An arginine closes the target chain, offering a binder both a long, positively charged side chain and the backbone at the chain's tip. The target is the ribonuclease P protein component from Limnobacter, or possibly one domain of it, and the binder is an antibody Fv. All structures and binding effects here are computed estimates that only experiments could confirm.

Target sequence: MAKTDRLMLHALFQDTPPQFGILIPKRLAKRAVDRNALKRLIRNACHDTLGNYQGKFLVRLSKPVKAVGHSDRAAWWTELQQLFSDLARRAPSQR

Starting design: VH: QVQLKESGPGLVQPSQTLSLTCTVSGFSLTDDNVNWVRQATGRGLEWMGGVRNLGNTLYNSALKSRLTITRDTSKSQVFLKMHSLQSEDTATYYCAREPVVLSKPLGSLDAWGQGTTVTVSS VL: DIQMTQSPASLSASLGETVTIECRASEDAYFSVAWYQQKPGKSPQLLIYNAATLHTGVPSRFSGSGSGTQYSLKINSLQSEDVASYFCQHRRRGVYTFGGGTKLELK

The predicted pose of the binder on its target:
Amino acid sequence: MAKTDRLMLHALFQDTPPQFGILIPKRLAKRAVDRNALKRLIRNACHDTLGNYQGKFLVRLSKPVKAVGHSDRAAWWTELQQLFSDLARRAPSQR
Amino acid sequence: QVQLKESGPGLVQPSQTLSLTCTVSGFSLTDDNVNWVRQATGRGLEWMGGVRNLGNTLYNSALKSRLTITRDTSKSQVFLKMHSLQSEDTATYYCAREPVVLSKPLGSLDAWGQGTTVTVSS
Amino acid sequence: DIQMTQSPASLSASLGETVTIECRASEDAYFSVAWYQQKPGKSPQLLIYNAATLHTGVPSRFSGSGSGTQYSLKINSLQSEDVASYFCQHRRRGVYTFGGGTKLELK
């Protein structure tokens, strides 16, 4: 498991193609437009970064968010890259 | 010090098969991905394909039917074979590292070989 | 695959000037944009990744910006060693797409 300020990543490393899940609780992001914007960011980041690992991965929002606007996207992307970098340190060694 | 070096023939005849070798040092092929990129003289960069740290390969769809990328992790070598060469395949061929695990430049090519020029003569 | 349209194709500028090179993606690139410098006769070298993150060892006069479909590379206070071709690049699911390049020359 890895975490940042607002995100948690649960990983099960196993000998399967990567599978990505996204959990954004409605109580933490009330507007559908914000949930969908965040899901798109997370989905693209997962495919671009975690596709080098095998297993099941779940990205979960862990703190309340008021809005996900255009000005917020760069900060979220940076947080996702940090989250995935923390996971890389904890992944089982291939050698 | 991360290094990549391409080697192979400089001159090839049409319809023949190109065979190139990328020899790497300073990282393990099981840690990071390696991609092949070519550049015709005075032209842009074209991604050809690559081999990922887990050994799986990806190819540019325009080249997939005639391109095979393989590796030998114990020799730190990545191989490119492309058959049915034509004059438009004349280019400088590069191999480049795509960092995966411990690097910050994700989604990019942070180390490049010097390139090897391949001319497909008539 | 995403198309990367780079402009201008060529650019002449004087020492000390600020120049900007643009890259437009055919669909949202989600900040997965890198910039490369290729000096004459040399291999490309990474300048910027994740749209705005400066690669180690790259002078701070280089910067990247953008979001969505529009990304830019900026060179402040142009130096003679910046004479090169510049390429933007997007990566999606392991597939790389490069812009057509911008050749930068001194006046």

Numbering runs sequentially along each chain rather than by an antibody scheme. Binder residues carry the label VH or VL, and unlabelled residues belong to the target. Each mutant is made from the working design, the highest-ranking sequence up to that point.

## Mutant 1

The first swaps are VH P99Y + VH V101S + VL F31W, in CDR-H3 and CDR-L1. The starting design has no reliable placement on the target, so the old residues have no contacts to describe. The mutant ranks lower and is dropped. Its placement is just as uncertain, leaving no structural explanation.

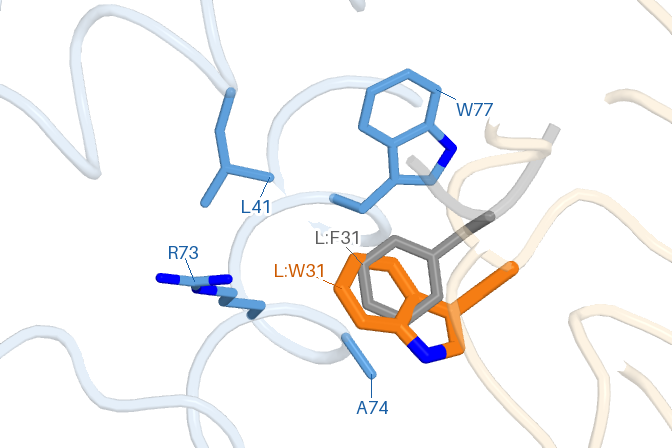
VL F31W is shown with the old side chain in gray, the new one in orange, and target Leu41, Arg73, Ala74 and Trp77 in blue. Throughout, dashed lines are the polar contacts of just the one model drawn; the discussion ignores those that don't recur across predictions.

## Mutant 2

VH D31S + VH L54S + VH G107L changes each heavy-chain CDR, again with no trustworthy contacts to start from. This mutant ranks far higher and becomes the working design.

A defined complex now appears. VH Ser31 lies against Arg95 and hydrogen-bonds to it through its own backbone, VH Leu107 rests on Asp48, and VH Ser54 has no consistent partner. Replacing glycine with leucine may both stiffen CDR-H3 and add packing surface, but the credit belongs to the swaps as a group.

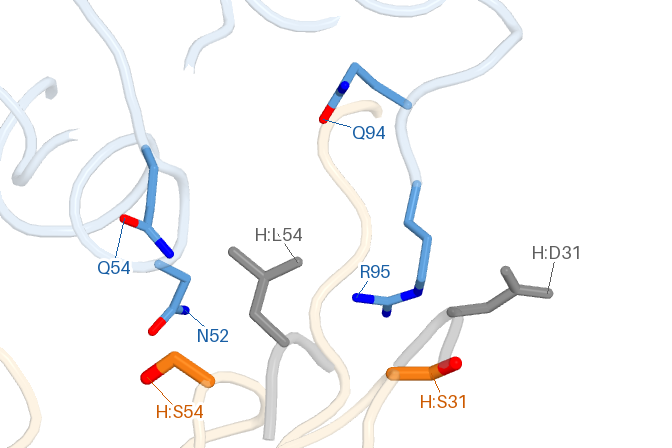
VH L54S + VH D31S is shown with target Asn52, Gln54, Gln94 and Arg95.

## Mutant 3

VH V100I + VH L102W + VL S32L enlarges three side chains. In CDR-H3, VH Val100 packs against Asn52 and Tyr53 while its backbone bonds to Arg95. VH Leu102 sits among Tyr53, Phe84, Leu87 and Ala88, with backbone hydrogen bonds to Tyr53 and Arg95. VL Ser32, in CDR-L1, grazes Asp48.

The combination is predicted to be very harmful and is discarded. The model can no longer place the antibody reliably. Crowding is a plausible cause, though no single swap can be blamed.

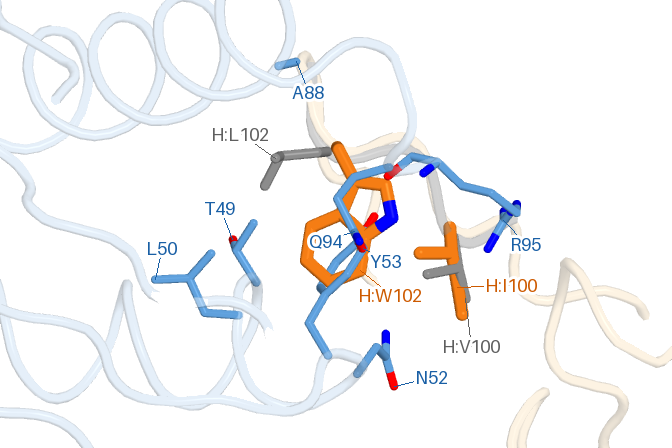
VH L102W + VH V100I is laid onto the earlier design's pose, near target Asn52, Tyr53, Ala88 and Arg95.

## Mutant 4

VL F31W now comes alone. VL Phe31, in CDR-L1, lies against Arg73, Ala74 and Trp77 on a target helix. The mutant ranks far worse, so phenylalanine stays. No dependable complex emerges, and the larger indole may be hard to accommodate with the loops as they stand in this design.

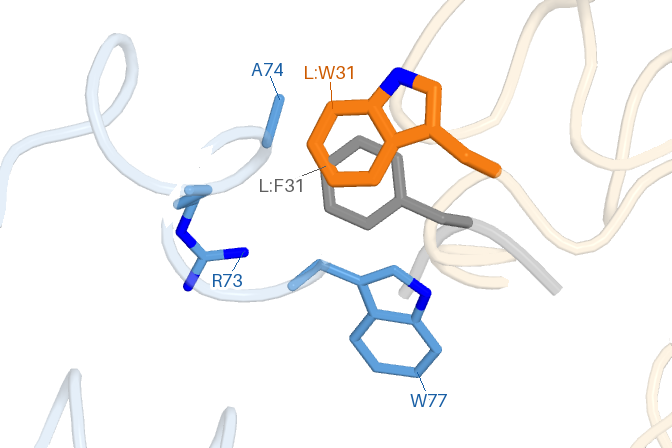
VL F31W is shown beside target Arg73, Ala74 and Trp77.

## Mutant 5

VL F31Y adds just a hydroxyl to the ring facing Arg73, Ala74 and Trp77. The swap is expected to hurt badly and is not kept. The binding geometry again becomes uncertain. Burying a hydroxyl without a partner can be costly, but there are no contacts to confirm that reading.

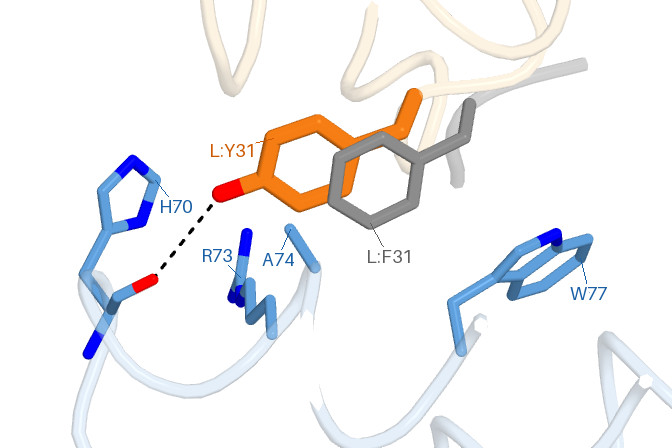
VL F31Y is shown with target His70, Arg73, Ala74 and Trp77.

## Mutant 6

In VH P99Y + VL R92N, the CDR-H3 proline has no regular target contact, and the CDR-L3 arginine only brushes Asn44 and Asp48. The pair is predicted to be neutral, and the working design stands.

VH Tyr99 packs against Arg95 and hydrogen-bonds to it, while VL Asn92 stays peripheral. Meanwhile, VH Ser31 stops packing against Arg95, and VL Arg91 loses its salt bridge and hydrogen bond to Asp48. Gains and losses may simply cancel.

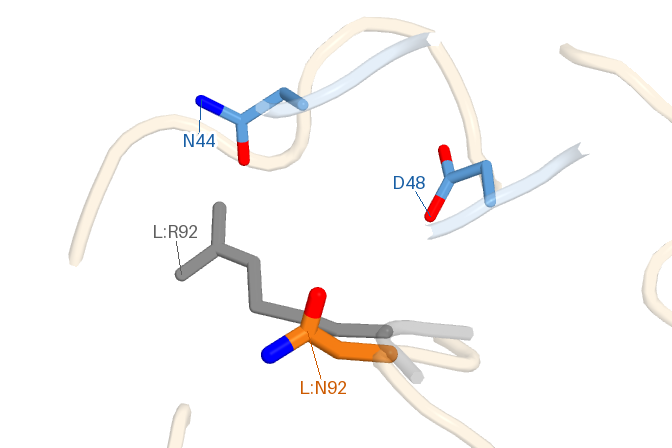
VL R92N is shown near target Asn44 and Asp48.

## Mutant 7

VH L102F + VL R91Y + VL R93Y introduces aromatic rings. VH Leu102 occupies the hydrophobic patch around Tyr53 and Leu87. In CDR-L3, VL Arg91 forms a salt bridge with Asp48, and VL Arg93 leans on His47 while its backbone bonds to Asp48.

The mutant ranks much lower and is set aside. It has no convincing docked arrangement. The ring may fit the leucine's space poorly, or removing positive charge near Asp48 may matter, and this mutant cannot separate the two.

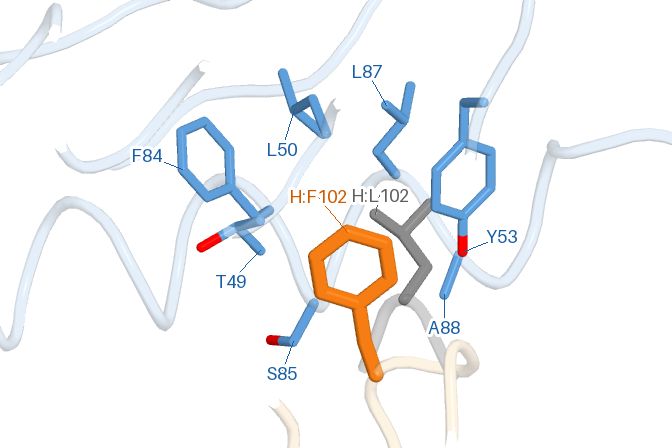
VH L102F is shown among target Tyr53, Phe84, Leu87 and Ala88.

## Mutant 8

VH P99Y + VH V101S changes only CDR-H3. VH Pro99 has no lasting contact, and VH Val101 lightly touches Tyr53 and Arg95. The pair is predicted to be beneficial, and both swaps enter the working design.

VH Tyr99 takes over packing against Arg95 from VH Ser31, while VH Ser101 skims Thr49, Tyr53 and Arg95. At Trp77, VL Asn50 replaces VL Tyr30 as a contact. An aromatic ring suits arginine's flat, charged end, but the same tyrosine brings no net gain in mutant 6, so the accompanying swap probably matters.

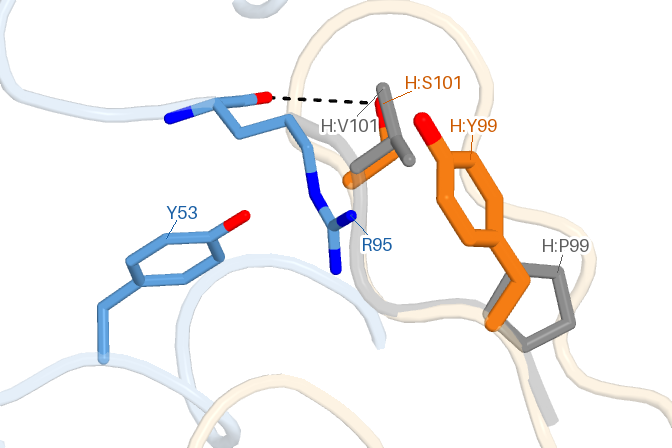
VH V101S + VH P99Y is shown with target Tyr53 and Arg95.

## Mutant 9

VL F31W is made on the updated design, where VL Phe31 still meets Arg73, Ala74 and Trp77. The swap is expected to help and is carried forward.

VL Trp31 keeps the same partners while its neighbours adjust. VL Tyr30 leaves Arg73 for Trp77, which VL Asn50 releases. VL Arg91 trades its Asp48 salt bridge for a hydrogen bond to Asn52, and VL Arg93 gains one to His47. The identical swap ranks far worse in mutant 4, and the backgrounds differ only by VH P99Y + VH V101S. The altered CDR-H3 may seat the antibody so that the broader ring fits.

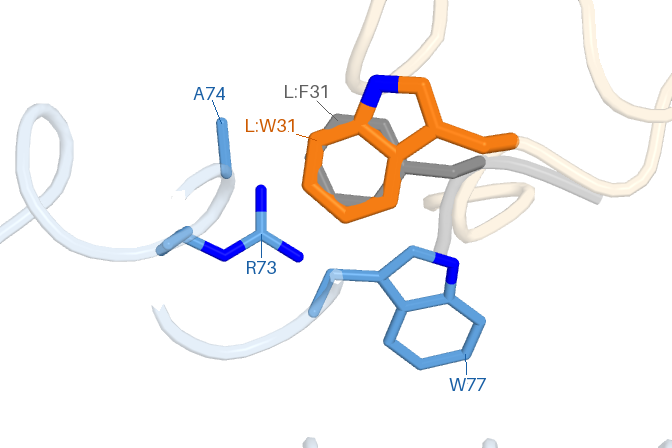
VL F31W is shown against target Arg73, Ala74 and Trp77.

## Mutant 10

VH S31R + VH D32S alters CDR-H1, where the backbone of VH Ser31 bonds to Arg95 and VH Asp32 forms a salt bridge with it. The pair is predicted to be harmless, but offers no gain and is not adopted.

VH Arg31 merely grazes Ser93, and VH Ser32 has no stable contact. Arg95 also loses its packing with VH Tyr99 and its bond to VH Val100. New contacts from VH Arg52 to Asn52 and from VH Leu102 to Gln94 may compensate, suggesting that the salt bridge is dispensable.

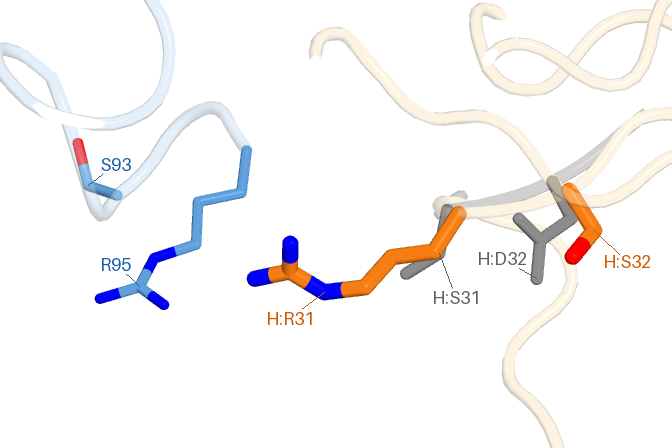
VH S31R + VH D32S is shown near target Ser93 and Arg95.

## Mutant 11

VL Y30F removes the hydroxyl from a CDR-L1 ring that rests on Leu41, Asn44 and Trp77. The mutant ranks about level, and tyrosine stays. VL Phe30 keeps those contacts and adds Arg40, which also forms a salt bridge with VL Asp28. The ring appears to be sufficient here without its hydroxyl.

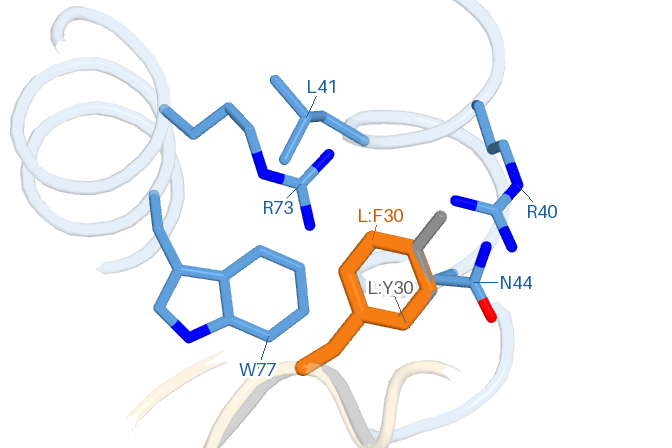
VL Y30F is shown with target Arg40, Leu41, Asn44 and Trp77.

## Mutant 12

Next comes VH S101N + VL W31T. VH Ser101 by now hydrogen-bonds to the backbone of Arg95, and VL Trp31 covers Arg73, Ala74 and Trp77. The pair is predicted to be strongly deleterious and is rejected.

VH Asn101 only brushes Tyr53 and Arg95, VL Thr31 makes no sustained contact, and nearby contacts reshuffle. Threonine is probably too small to replace the indole, although the lost serine bond may contribute too.

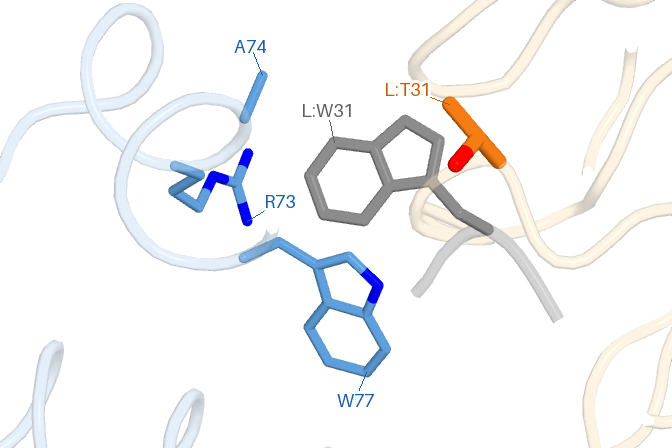
VL W31T is shown facing target Arg73, Ala74 and Trp77.

## Mutant 13

VH N33A + VH L102Y + VH S103A spans CDR-H1 and CDR-H3. VH Asn33 hydrogen-bonds to Asn52, VH Leu102 nestles against Tyr53, Leu87, Ala88 and Arg95, and VH Ser103 touches Ser85.

The mutant ranks far lower and is left behind, with no credible bound structure. A ring at VH position 102 is again a suspect, but either alanine could share responsibility.

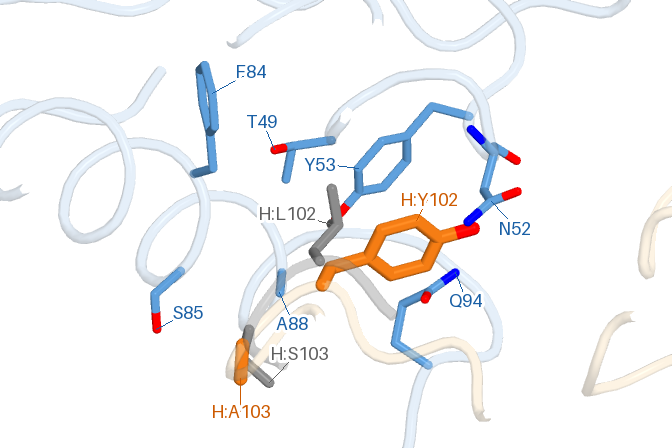
VH L102Y + VH S103A is shown with target Asn52, Tyr53, Phe84, Ser85 and Ala88.

## Mutant 14

VL R92H replaces the CDR-L3 arginine that skims Asn44 and Asp48. The swap is predicted to be neutral and is not retained. VL His92 just reaches Asn44, and VL Arg93 loses its hydrogen bond to His47. Together with mutant 6, this suggests a tolerant position at the rim of the interface.

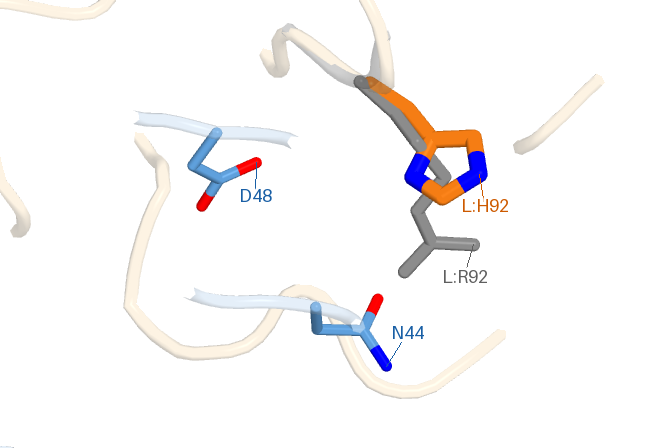
VL R92H is shown beside target Asn44 and Asp48.

## Mutant 15

VH L102Y + VH L107H + VL W31E changes the leucine beside Tyr53 and Leu87, the leucine on Asp48, and the tryptophan on Arg73, Ala74 and Trp77. The set is expected to hurt severely and is dropped.

The antibody's position becomes unresolved. Glutamate might in principle pair with Arg73, but making several packing residues more polar at once probably costs more than such a pairing could return.

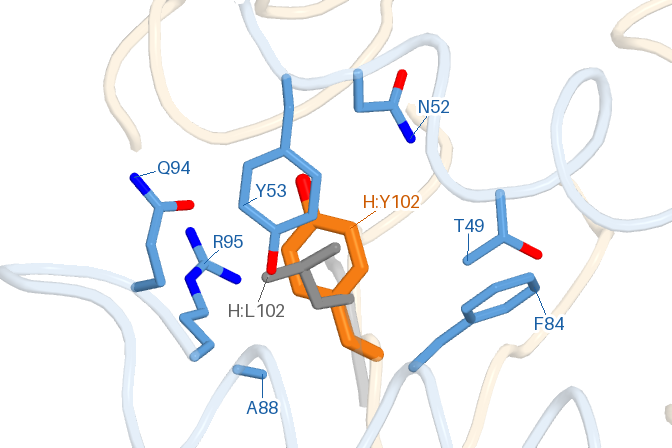
VH L102Y is shown among target Tyr53, Phe84, Ala88 and Arg95.

## The resulting design

Mutant 9 is the best overall, ranking far above the start with a confidently predicted interface. It carries VH D31S + VH L54S + VH P99Y + VH V101S + VH G107L + VL F31W.

Final sequence: VH: QVQLKESGPGLVQPSQTLSLTCTVSGFSLTSDNVNWVRQATGRGLEWMGGVRNSGNTLYNSALKSRLTITRDTSKSQVFLKMHSLQSEDTATYYCAREYVSLSKPLLSLDAWGQGTTVTVSS VL: DIQMTQSPASLSASLGETVTIECRASEDAYWSVAWYQQKPGKSPQLLIYNAATLHTGVPSRFSGSGSGTQYSLKINSLQSEDVASYFCQHRRRGVYTFGGGTKLELK

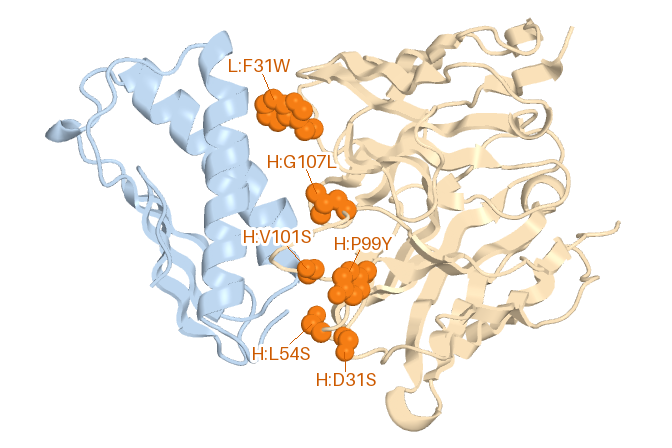
The whole final complex shows the target in pale blue and the binder in pale orange, with side chains that differ from the start as orange spheres.

## What the target wants

The predictions favor an interface built around CDR-H3. Leucine at VH 102 meets Tyr53, Leu87 and Ala88, valine at VH 100 meets Asn52 and Tyr53, and leucine at VH 107 covers Asp48. Tyrosine at VH 99 and serine at VH 101, favored as a pair, help enclose Arg95. Polar side chains at VH Asn33, VH Glu98 and VL Arg91 hydrogen-bond to Asn52, though none is tested alone. Around Trp77, the predictions favor aromatic rings: tyrosine or phenylalanine at VL 30, and tryptophan at VL 31 once the CDR-H3 pair is present.

They disfavor every combination with an aromatic residue at VH 102 or a small or acidic one at VL 31, and also tyrosine at VL 31 in the background tried. VL 92 and VH 31 and 32 appear more forgiving. These preferences depend on context: the swaps that rank lower together in mutant 1 all belong to the final design.